# Fitting a minibinder to an Arc family DNA-binding protein

A mostly helical protein surface poses an awkward chemical problem. Alanines and glycines offer little to grip, methionines need nonpolar company, and charged side chains nearby need water or a polar partner. An 80-residue minibinder faced this mixture on an Arc family DNA-binding protein from Rhizobiaceae.

Target sequence: MAESIQTGRGSDKFVIRLPDGLREEIKAAAKENGRSMNTEIVARLSGDPKTLRDQFAGQALSGMLAADEKRALSPEVAAVSAYRSADAMLAARKGGA

Starting binder: MSEEERKRRLEEIKKELKIIEKKHGGDFSTMIEVLEDLKKYGASIKVFIANLKIFAKPIKEDHPKVFKDLEKLIEALKNQ

Predicted structure:
Amino acid sequence: MAESIQTGRGSDKFVIRLPDGLREEIKAAAKENGRSMNTEIVARLSGDPKTLRDQFAGQALSGMLAADEKRALSPEVAAVSAYRSADAMLAARKGGA
Amino acid sequence: MSEEERKRRLEEIKKELKIIEKKHGGDFSTMIEVLEDLKKYGASIKVFIANLKIFAKPIKEDHPKVFKDLEKLIEALKNQ
């Protein structure tokens, strides 16, 4: 297994205790995502953009396609626009909107 | 709707968004770029409204005054 996905030189390690059931949840999620538990944990602690950005993009895509009765948006255009909307949502949430 | 009507509606949305920016601060430039792209591809006003609703959802708890003004804009657009 590669240990270097989020590491540069001098990677740190430490021991933590997890609530009951969380270890197994992380193990299952890591397996589903095709990555180690370490990488899964690091992704989640780093504010995994995939979970939030993908969620916002999915919401945006669903809403735009449902409203696009004349099918003006090709699937490719809709997907690109959905991720741009997700980026706008992330920015607005953080601060300046 | 016609391309000219779509352009007019987007300019109204942009004007209202800039008023909200001035009143509360913030930066809607990315959202405006998204709407400009959707206009370019022929999207209807319903798509613009859907996008504004989606944009407003994540700011409700952190920016309730901005959210309230965005909801007013959305309702005004639905009633045209």
């Amino acid at each position: 297994m590669a240990e270097s996905i989020q590491t540069g030189r001098g990677s740190d390690k430490f021991v933590i205790r997890l609530p009951d059931g969380l270890r197994e949840e992380i193990k299952a999620a890591a397996k589903e995502n095709g990555r180690s538990m370490n990488t899964e944990i690091v992704a989640r602690l780093s504010g995994d953009p995939k979970t939030l950005r993908d969620q916002f993009a999915g919401q945006a895509l669903s809403g735009m396609l449902a409203a696009d009765e004349k099918r003006a948006l090709s699937p490719e255009v809709a997907a690109v626009s959905a991720y741009r909307s997700a980026d706008a949502m992330l920015a607005a949430r953080k601060g300046g909107a | 709707m016609s391309e000219e009507e779509r352009k007019r509606r987007l300019e109204e949305i942009k004007k209202e968004l800039k008023i909200i920016e001035k009143k509360h601060g913030g930066d809607f430039s990315t959202m405006i770029e998204v709407l400009e792209d959707l206009k370019k591809y022929g999207a209807s006003i319903k798509v613009f409204i859907a996008n504004l609703k989606i944009f407003a959802k994540p700011i409700k708890e952190d920016h309730p005054k901005v959210f309230k003004d965005l909801e007013k804009l959305i309702e005004a657009l639905k009633n045209q």

Every structure and binding outcome here was computed, not measured. Each variant mutated the working design, meaning the best binder so far, and was compared with it. The starting binder had no reliably modelled position on the target.

## Gly42Tyr

In our computational screen, Gly42Tyr was predicted to weaken binding. It put an aromatic ring in a binder loop, but neither version docked convincingly, so contacts could not explain the result. Gly42 stayed.

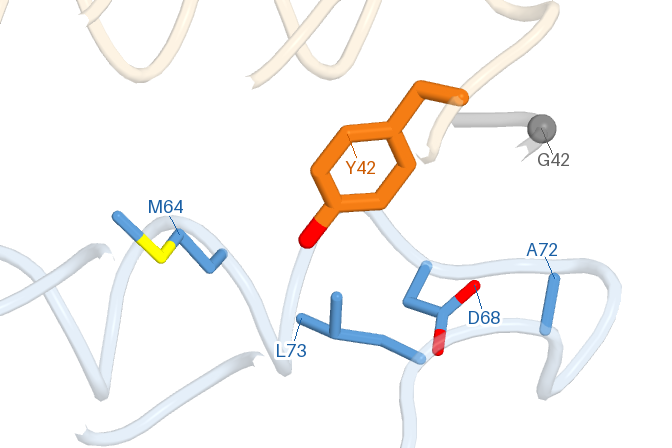
Gly42Tyr near target Met64, Asp68, Ala72 and Leu73, with the old side chain gray, the new one orange and target residues blue. Each close-up shows one of several predicted models, with close polar atoms joined by dashes; the text counts only contacts that most of the models share.

## Lys39His + Pro58Gly

With Lys39His + Pro58Gly, predicted binding went up. A defined binding position emerged, in which His39 in binder helix 2 made no steady contact and Gly58 in helix 3 grazed target Phe56 and Arg93. Removing proline may have relaxed that helix, though neither mutation was tested alone. Both were kept.

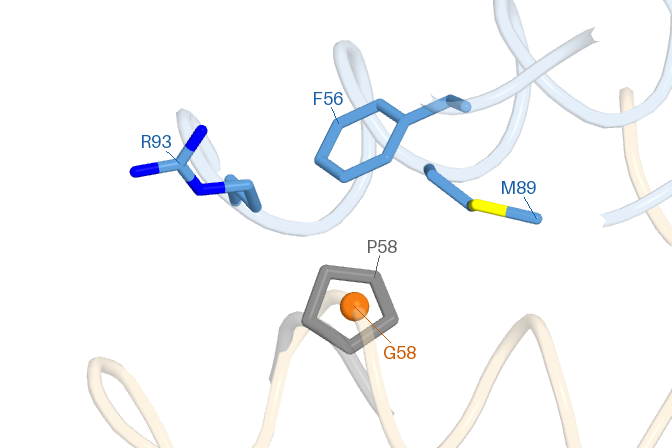
Pro58Gly with target Phe56, Met89 and Arg93.

## Asn51Leu

Within the binder, Asn51Leu increased predicted affinity and was adopted. In helix 3, Asn51 had touched target Met64 and hydrogen-bonded to Ser85. Leucine gave up the bond but covered both Met64 and Ala60.

Elsewhere, binder Met31 and Leu38 gained packing on target Ser85 and Ser81 respectively, while binder His63 lost a hydrogen bond to the target Arg93 backbone. The benefit may have come from this wider resettling as much as from leucine itself.

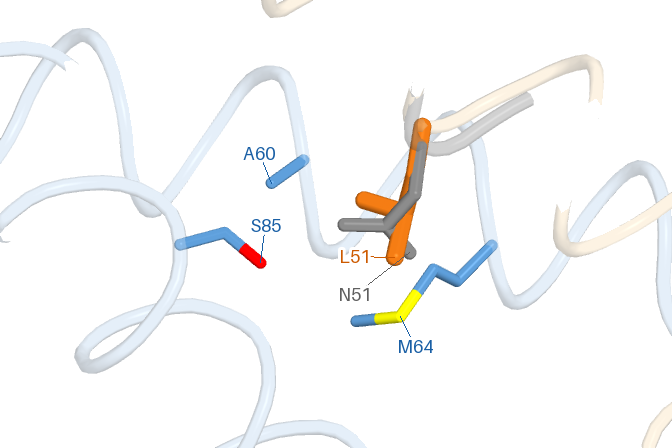
Asn51Leu with target Ala60, Met64 and Ser85.

## Leu38Arg + Ser44Lys + Ile54Met

Leu38Arg + Ser44Lys + Ile54Met was predicted to weaken binding greatly, leaving no reliable docking, and was dropped. Binder Leu38 had rested against target Met64, Leu73 and Ser81, and binder Ile54 against target Gln59, Ala60 and Met89. The binder's loop residue Ser44 had only brushed target Ala67. Burying arginine's charge among nonpolar neighbors was a plausible but unisolated cause.

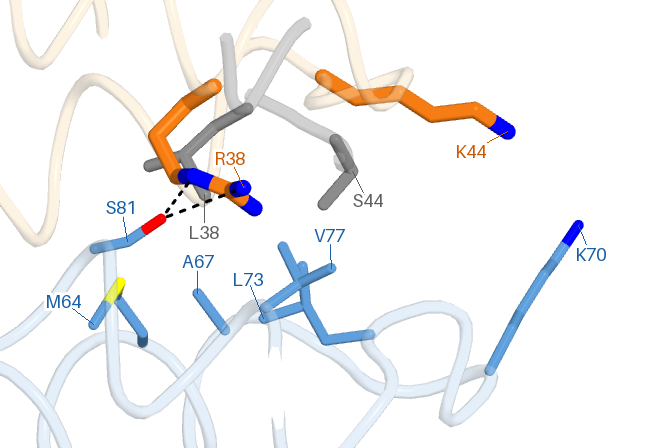
Leu38Arg and Ser44Lys with target Met64, Ala67, Lys70, Leu73, Val77 and Ser81.

## Ala50Arg + Leu51Tyr + Ile59Lys

For Ala50Arg + Leu51Tyr + Ile59Lys, predicted binding fell sharply, and the variant was discarded. All three lay in binder helix 3, where Ala50 had skimmed target Gly63 and Ala67, Leu51 had covered target Ala60 and Met64, and Ile59 had lightly met target Met89, Ala92 and Arg93. Added bulk and charge may have prevented close approach, since no dependable complex remained.

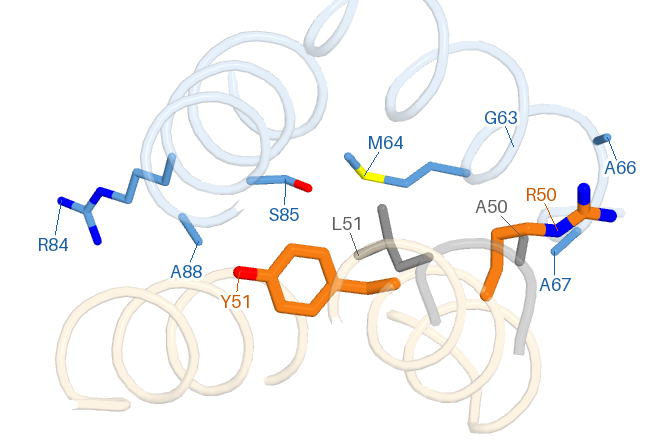
Leu51Tyr and Ala50Arg with target Gly63, Met64, Ala66, Ala67, Arg84, Ser85 and Ala88.

## Tyr41Leu + Ala43Leu + Leu51Val

The Tyr41Leu + Ala43Leu + Leu51Val change greatly decreased predicted affinity and was not kept. Binder Tyr41 had leaned on target Val77, and binder Ala43 had sat just beside target Ala72 and Leu73. Leucine might have crowded that loop, or valine at 51 might have fitted poorly against target Ala60 and Met64. Without a trustworthy complex, the causes were inseparable.

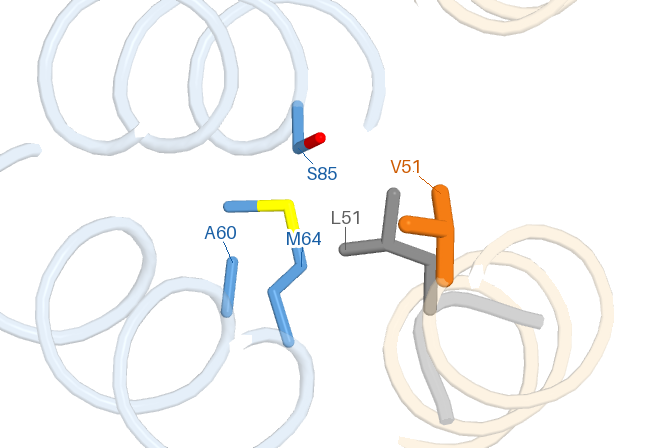
Leu51Val with target Ala60, Met64 and Ser85.

## Asp27Leu + Ala43Ser + Val66Ile

Our screen predicted much weaker binding for Asp27Leu + Ala43Ser + Val66Ile, which lost its defined docking and was dropped. Binder Asp27 had made a backbone-to-backbone hydrogen bond with target Ala97, Ala43 had minimal contact, and Val66 in helix 4 had none that lasted. These contacts did not explain so large a loss.

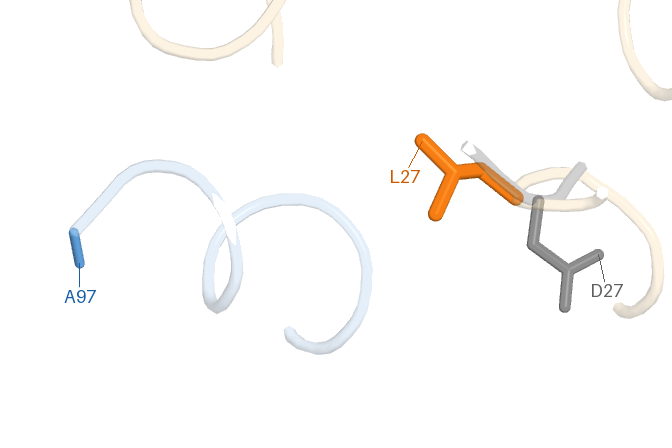
Asp27Leu with target Ala97.

## Asp62Glu

Predicted binding rose with Asp62Glu, which entered the working design. Asp62 in binder helix 3 already formed a salt bridge with target Arg93. Glutamate, one methylene longer, kept the bridge and also packed against the arginine, which may have accounted for the gain.

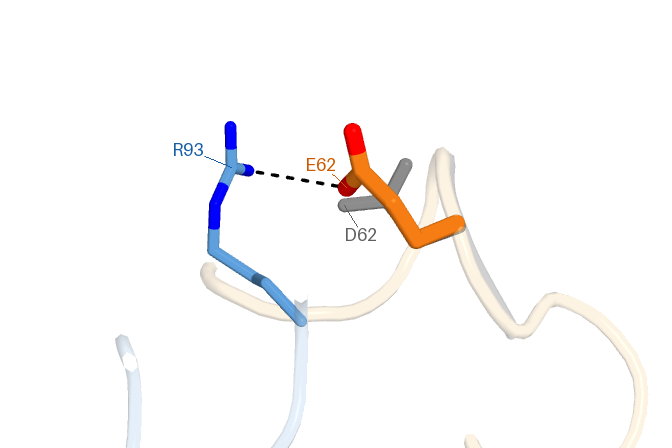
Asp62Glu with target Arg93.

## Val34Leu + Tyr41Ile + Glu62Asp

Val34Leu + Tyr41Ile + Glu62Asp left predicted affinity about the same and was not adopted. In binder helix 2, Leu34 extended valine's contact with target Arg84 to Ser81 and Ser85, while position 41 switched from target Val77 to Leu73. Binder Asp62 kept only the salt bridge to target Arg93.

Meanwhile, binder Glu33 lost its bridge to target Arg84, and binder Leu38 left target Met64 and Leu73. Gains and losses apparently cancelled.

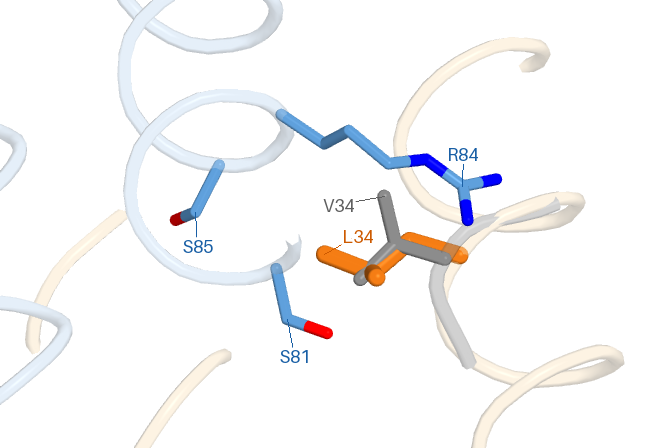
Val34Leu with target Ser81, Arg84 and Ser85.

## Lys78Glu

In the screen, Lys78Glu was predicted to leave binding essentially unchanged. Neither side chain at this helix 4 position touched the target steadily, which probably made the charge reversal harmless. The working design kept lysine.

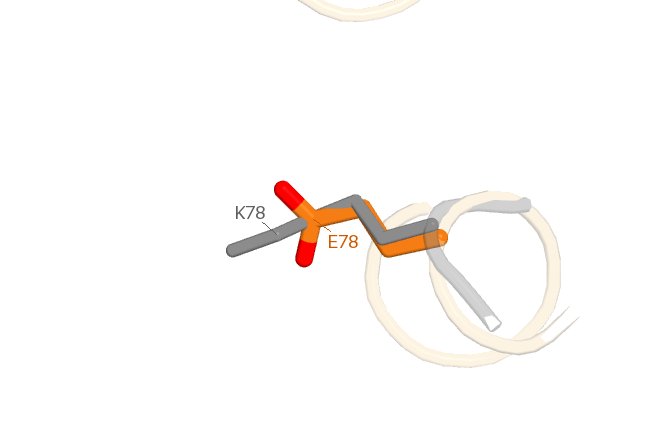
Lys78Glu, with no target residue close enough to be drawn.

## Glu62Ala

With Glu62Ala, predicted binding stayed roughly put, and glutamate was retained. Alanine lost the salt bridge but still packed against target Arg93, while binder Phe28 gained contact with target Ala97. The charge pair therefore seemed dispensable, perhaps because water competes well for exposed charges.

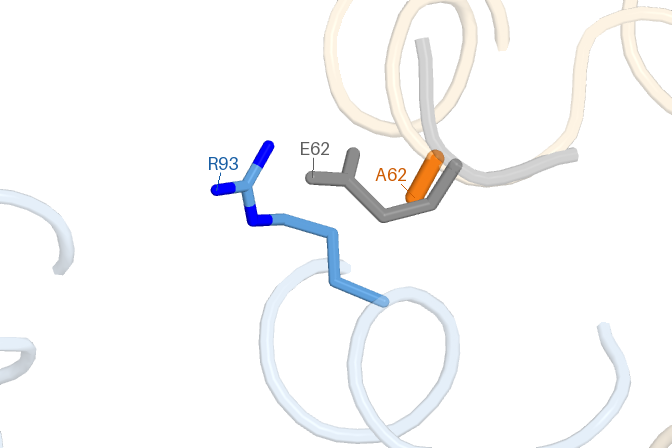
Glu62Ala with target Arg93.

## Glu33Asn + Ala43Phe

The Glu33Asn + Ala43Phe change cut predicted affinity severely and was discarded, with no credible docking left. Asparagine removed the binder charge that had paired with target Arg84, and phenylalanine put a large ring where alanine had just reached target Ala72 and Leu73. Every variant altering binder Ala43 had fared badly, although always with other mutations present.

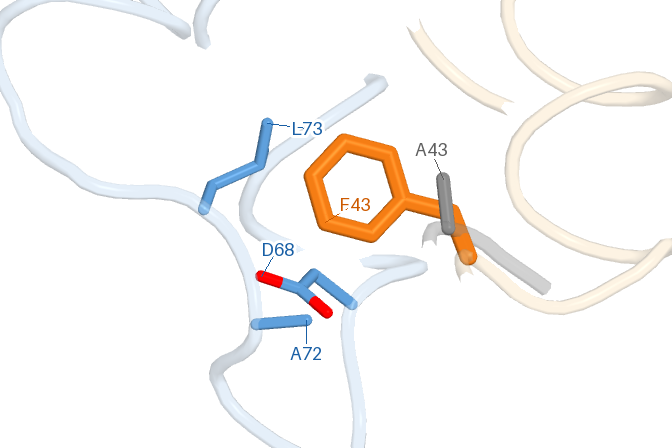
Ala43Phe with target Asp68, Ala72 and Leu73.

## Leu38Val

Leu38Val was predicted to make little difference to binding, so leucine stayed. The shorter valine held target Leu73 but no longer reached Met64 or Ser81. Binder Met31, Val47 and Leu51 also lost packing, on target Ala88, Met64 and Ala60 respectively. The contacts did not explain this tolerance, though remaining nonpolar may have sufficed.

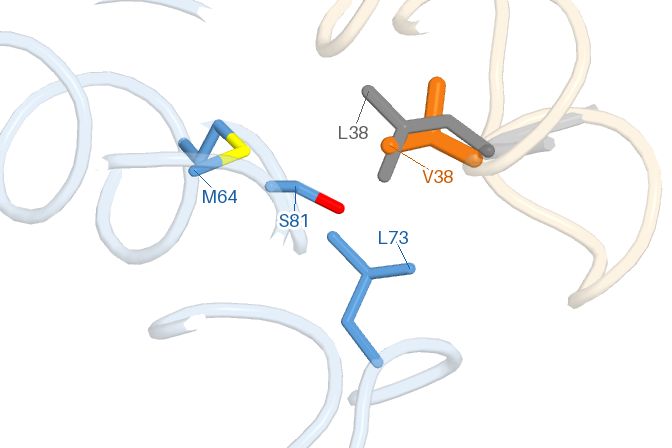
Leu38Val with target Met64, Leu73 and Ser81.

## Ile54Thr + His63Arg + Lys78Glu

For Ile54Thr + His63Arg + Lys78Glu, predicted binding went up, and all three were carried forward. Binder Thr54 preserved isoleucine's contacts with target Gln59, Ala60 and Met89. In the loop after helix 3, Arg63 kept histidine's hydrogen bond to the target Ala92 backbone, lost the one to Gly95, and packed against Arg93 and Gly95 instead of Gly96 and Ala97.

Binder Phe28 and Ala50 gained packing on target Ala92 and Gly63 respectively. Since Lys78Glu alone had been neutral and still made no steady contact, the gain probably came from position 54, 63 or both.

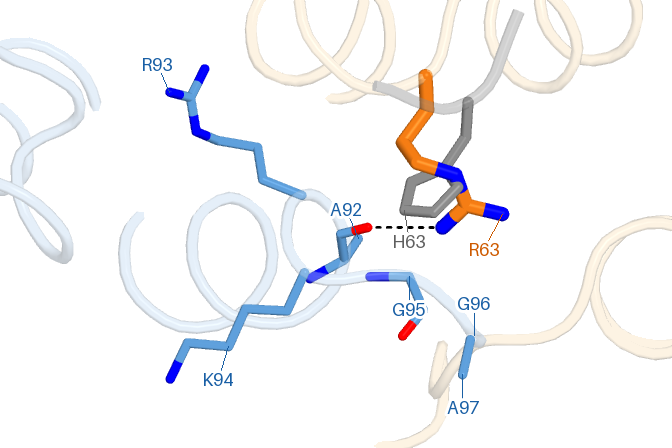
His63Arg with target Ala92, Arg93, Lys94, Gly95, Gly96 and Ala97.

## Tyr41Lys

Within the binder, Tyr41Lys did not appreciably alter predicted affinity and was not adopted. Lysine still lay against target Val77, presumably using its hydrocarbon stem in place of the ring, although binder Leu38 lost contact with target Met64.

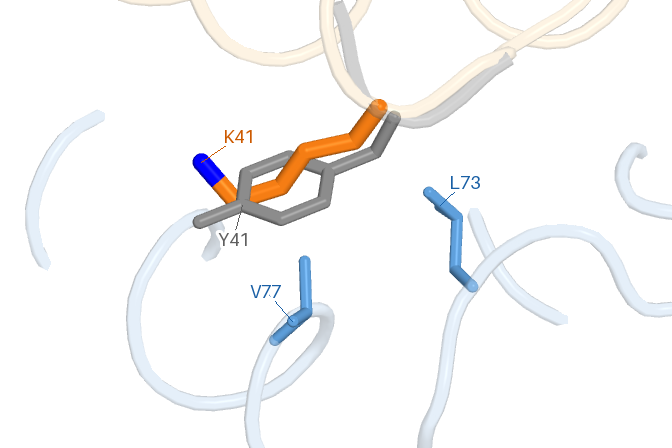
Tyr41Lys with target Leu73 and Val77.

## Val47Ala + Phe55Leu

Our screen predicted that Val47Ala + Phe55Leu would weaken binding greatly, and both mutations were dropped. In binder helix 3, Val47 had covered target Met64, Ala67 and Asp68, whereas alanine only grazed Ala67. Binder Phe55 had spanned target Ala88, Met89 and Ala92, whereas leucine reached only Met89. Shrinking both probably left too little nonpolar surface buried, though their separate shares were unknown.

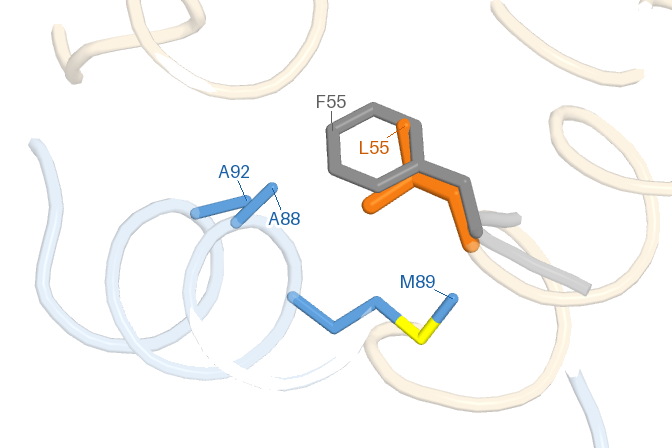
Phe55Leu with target Ala88, Met89 and Ala92.

## Gly25Leu

Predicted binding held about level with Gly25Leu, so glycine stayed. A glancing contact between this binder loop and target Gly96 became a backbone-to-backbone hydrogen bond, and binder Met31 gained packing on target Ser85. A bond so near the target's chain end may have been worth little.

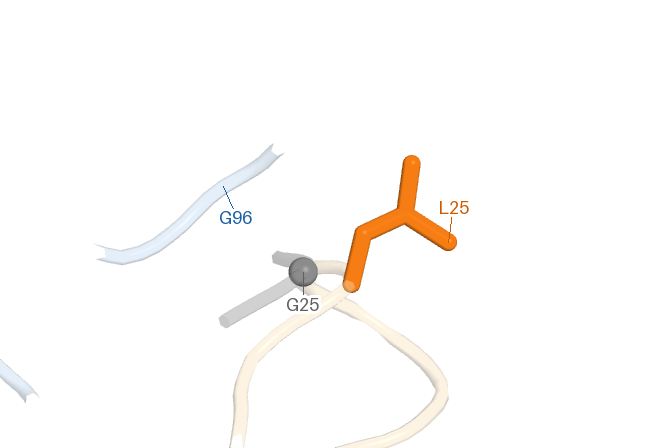
Gly25Leu with target Gly96.

## Glu33Met + Leu51Gln + Arg63Glu

The Glu33Met + Leu51Gln + Arg63Glu change decreased predicted affinity and was not kept. Binder Met33 lost the salt bridge to target Arg84 and found no steady replacement. Binder Gln51 still touched target Met64 and added hydrogen bonds to Ser85 and the Ala60 backbone.

Binder Glu63 met only target Lys94, giving up arginine's contacts with Ala92, Arg93 and Gly95, and binder Ile59 left target Ala92. These losses plausibly outweighed the new bonds.

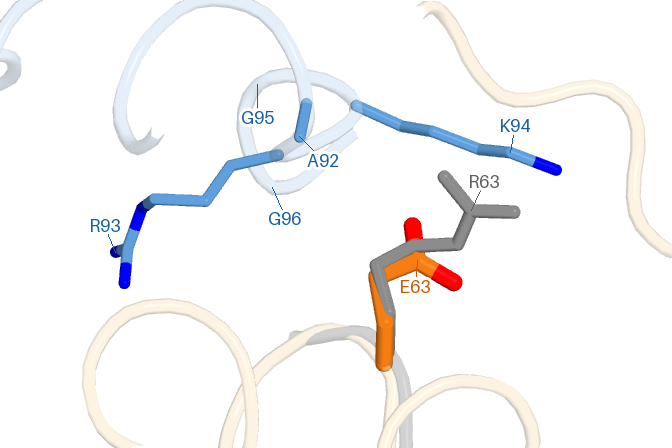
Arg63Glu with target Ala92, Arg93, Lys94, Gly95 and Gly96.

## Leu51Asn

In our computational screen, Leu51Asn was predicted to strengthen binding and was adopted. Asparagine gave up target Ala60, kept Met64 and restored the hydrogen bond to Ser85. Binder Ile59 gained packing on target Met89, while binder Ala50 lost it on target Gly63.

The opposite swap had helped earlier, so neither residue was inherently superior. The preference may have depended on the intervening mutations at binder positions 54, 62, 63 and 78.

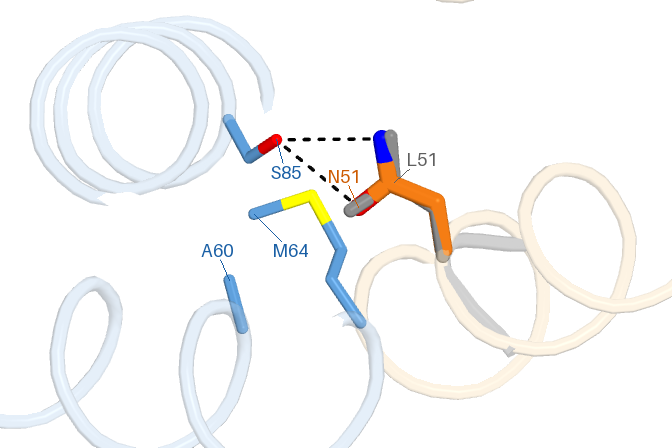
Leu51Asn with target Ala60, Met64 and Ser85.

## The resulting binder

That variant was the best overall, with a confidently modelled interface and far better predicted binding than the start. It carried Lys39His + Ile54Thr + Pro58Gly + Asp62Glu + His63Arg + Lys78Glu.

Final binder: MSEEERKRRLEEIKKELKIIEKKHGGDFSTMIEVLEDLHKYGASIKVFIANLKTFAKGIKEERPKVFKDLEKLIEALENQ

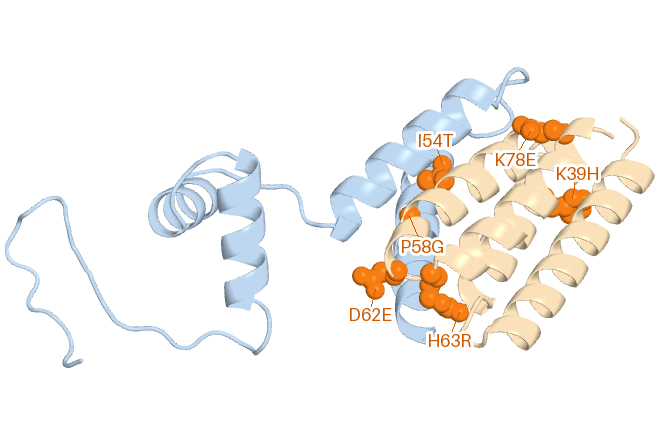
The final complex, with the target pale blue, the binder pale orange and side chains that differ from the start as orange spheres.

## What this target wants from a binder

The predictions favored close nonpolar packing along binder helices 2 and 3. Val47 covered target Ala67 and Asp68, while Phe55 spread over target Ala88, Met89 and Ala92, supported by binder Phe28, Thr30, Met31 and Ile59. Binder position 38, facing target Leu73, accepted leucine or valine, and position 41, facing target Val77, accepted tyrosine or lysine.

At binder position 51, the final context favored asparagine, which touched target Met64 and bonded to Ser85. Compact Thr54 and Gly58 accompanied predicted gains, as did Arg63, which bonded to the target Ala92 backbone, though none was tested alone. Binder Glu33 and Asp37 paired with target Arg84, and binder Lys46 with target Glu69, but these bridges were never probed singly. Against target Arg93, glutamate or alanine at binder position 62 was preferred to aspartate, suggesting that packing mattered more than charge.

The predictions argued against shrinking binder positions 47 and 55 together. More tentatively, because the evidence came from combined mutations, they disfavored replacing Ala43, putting long positive side chains at 38, 50 or 59, and making position 63 acidic.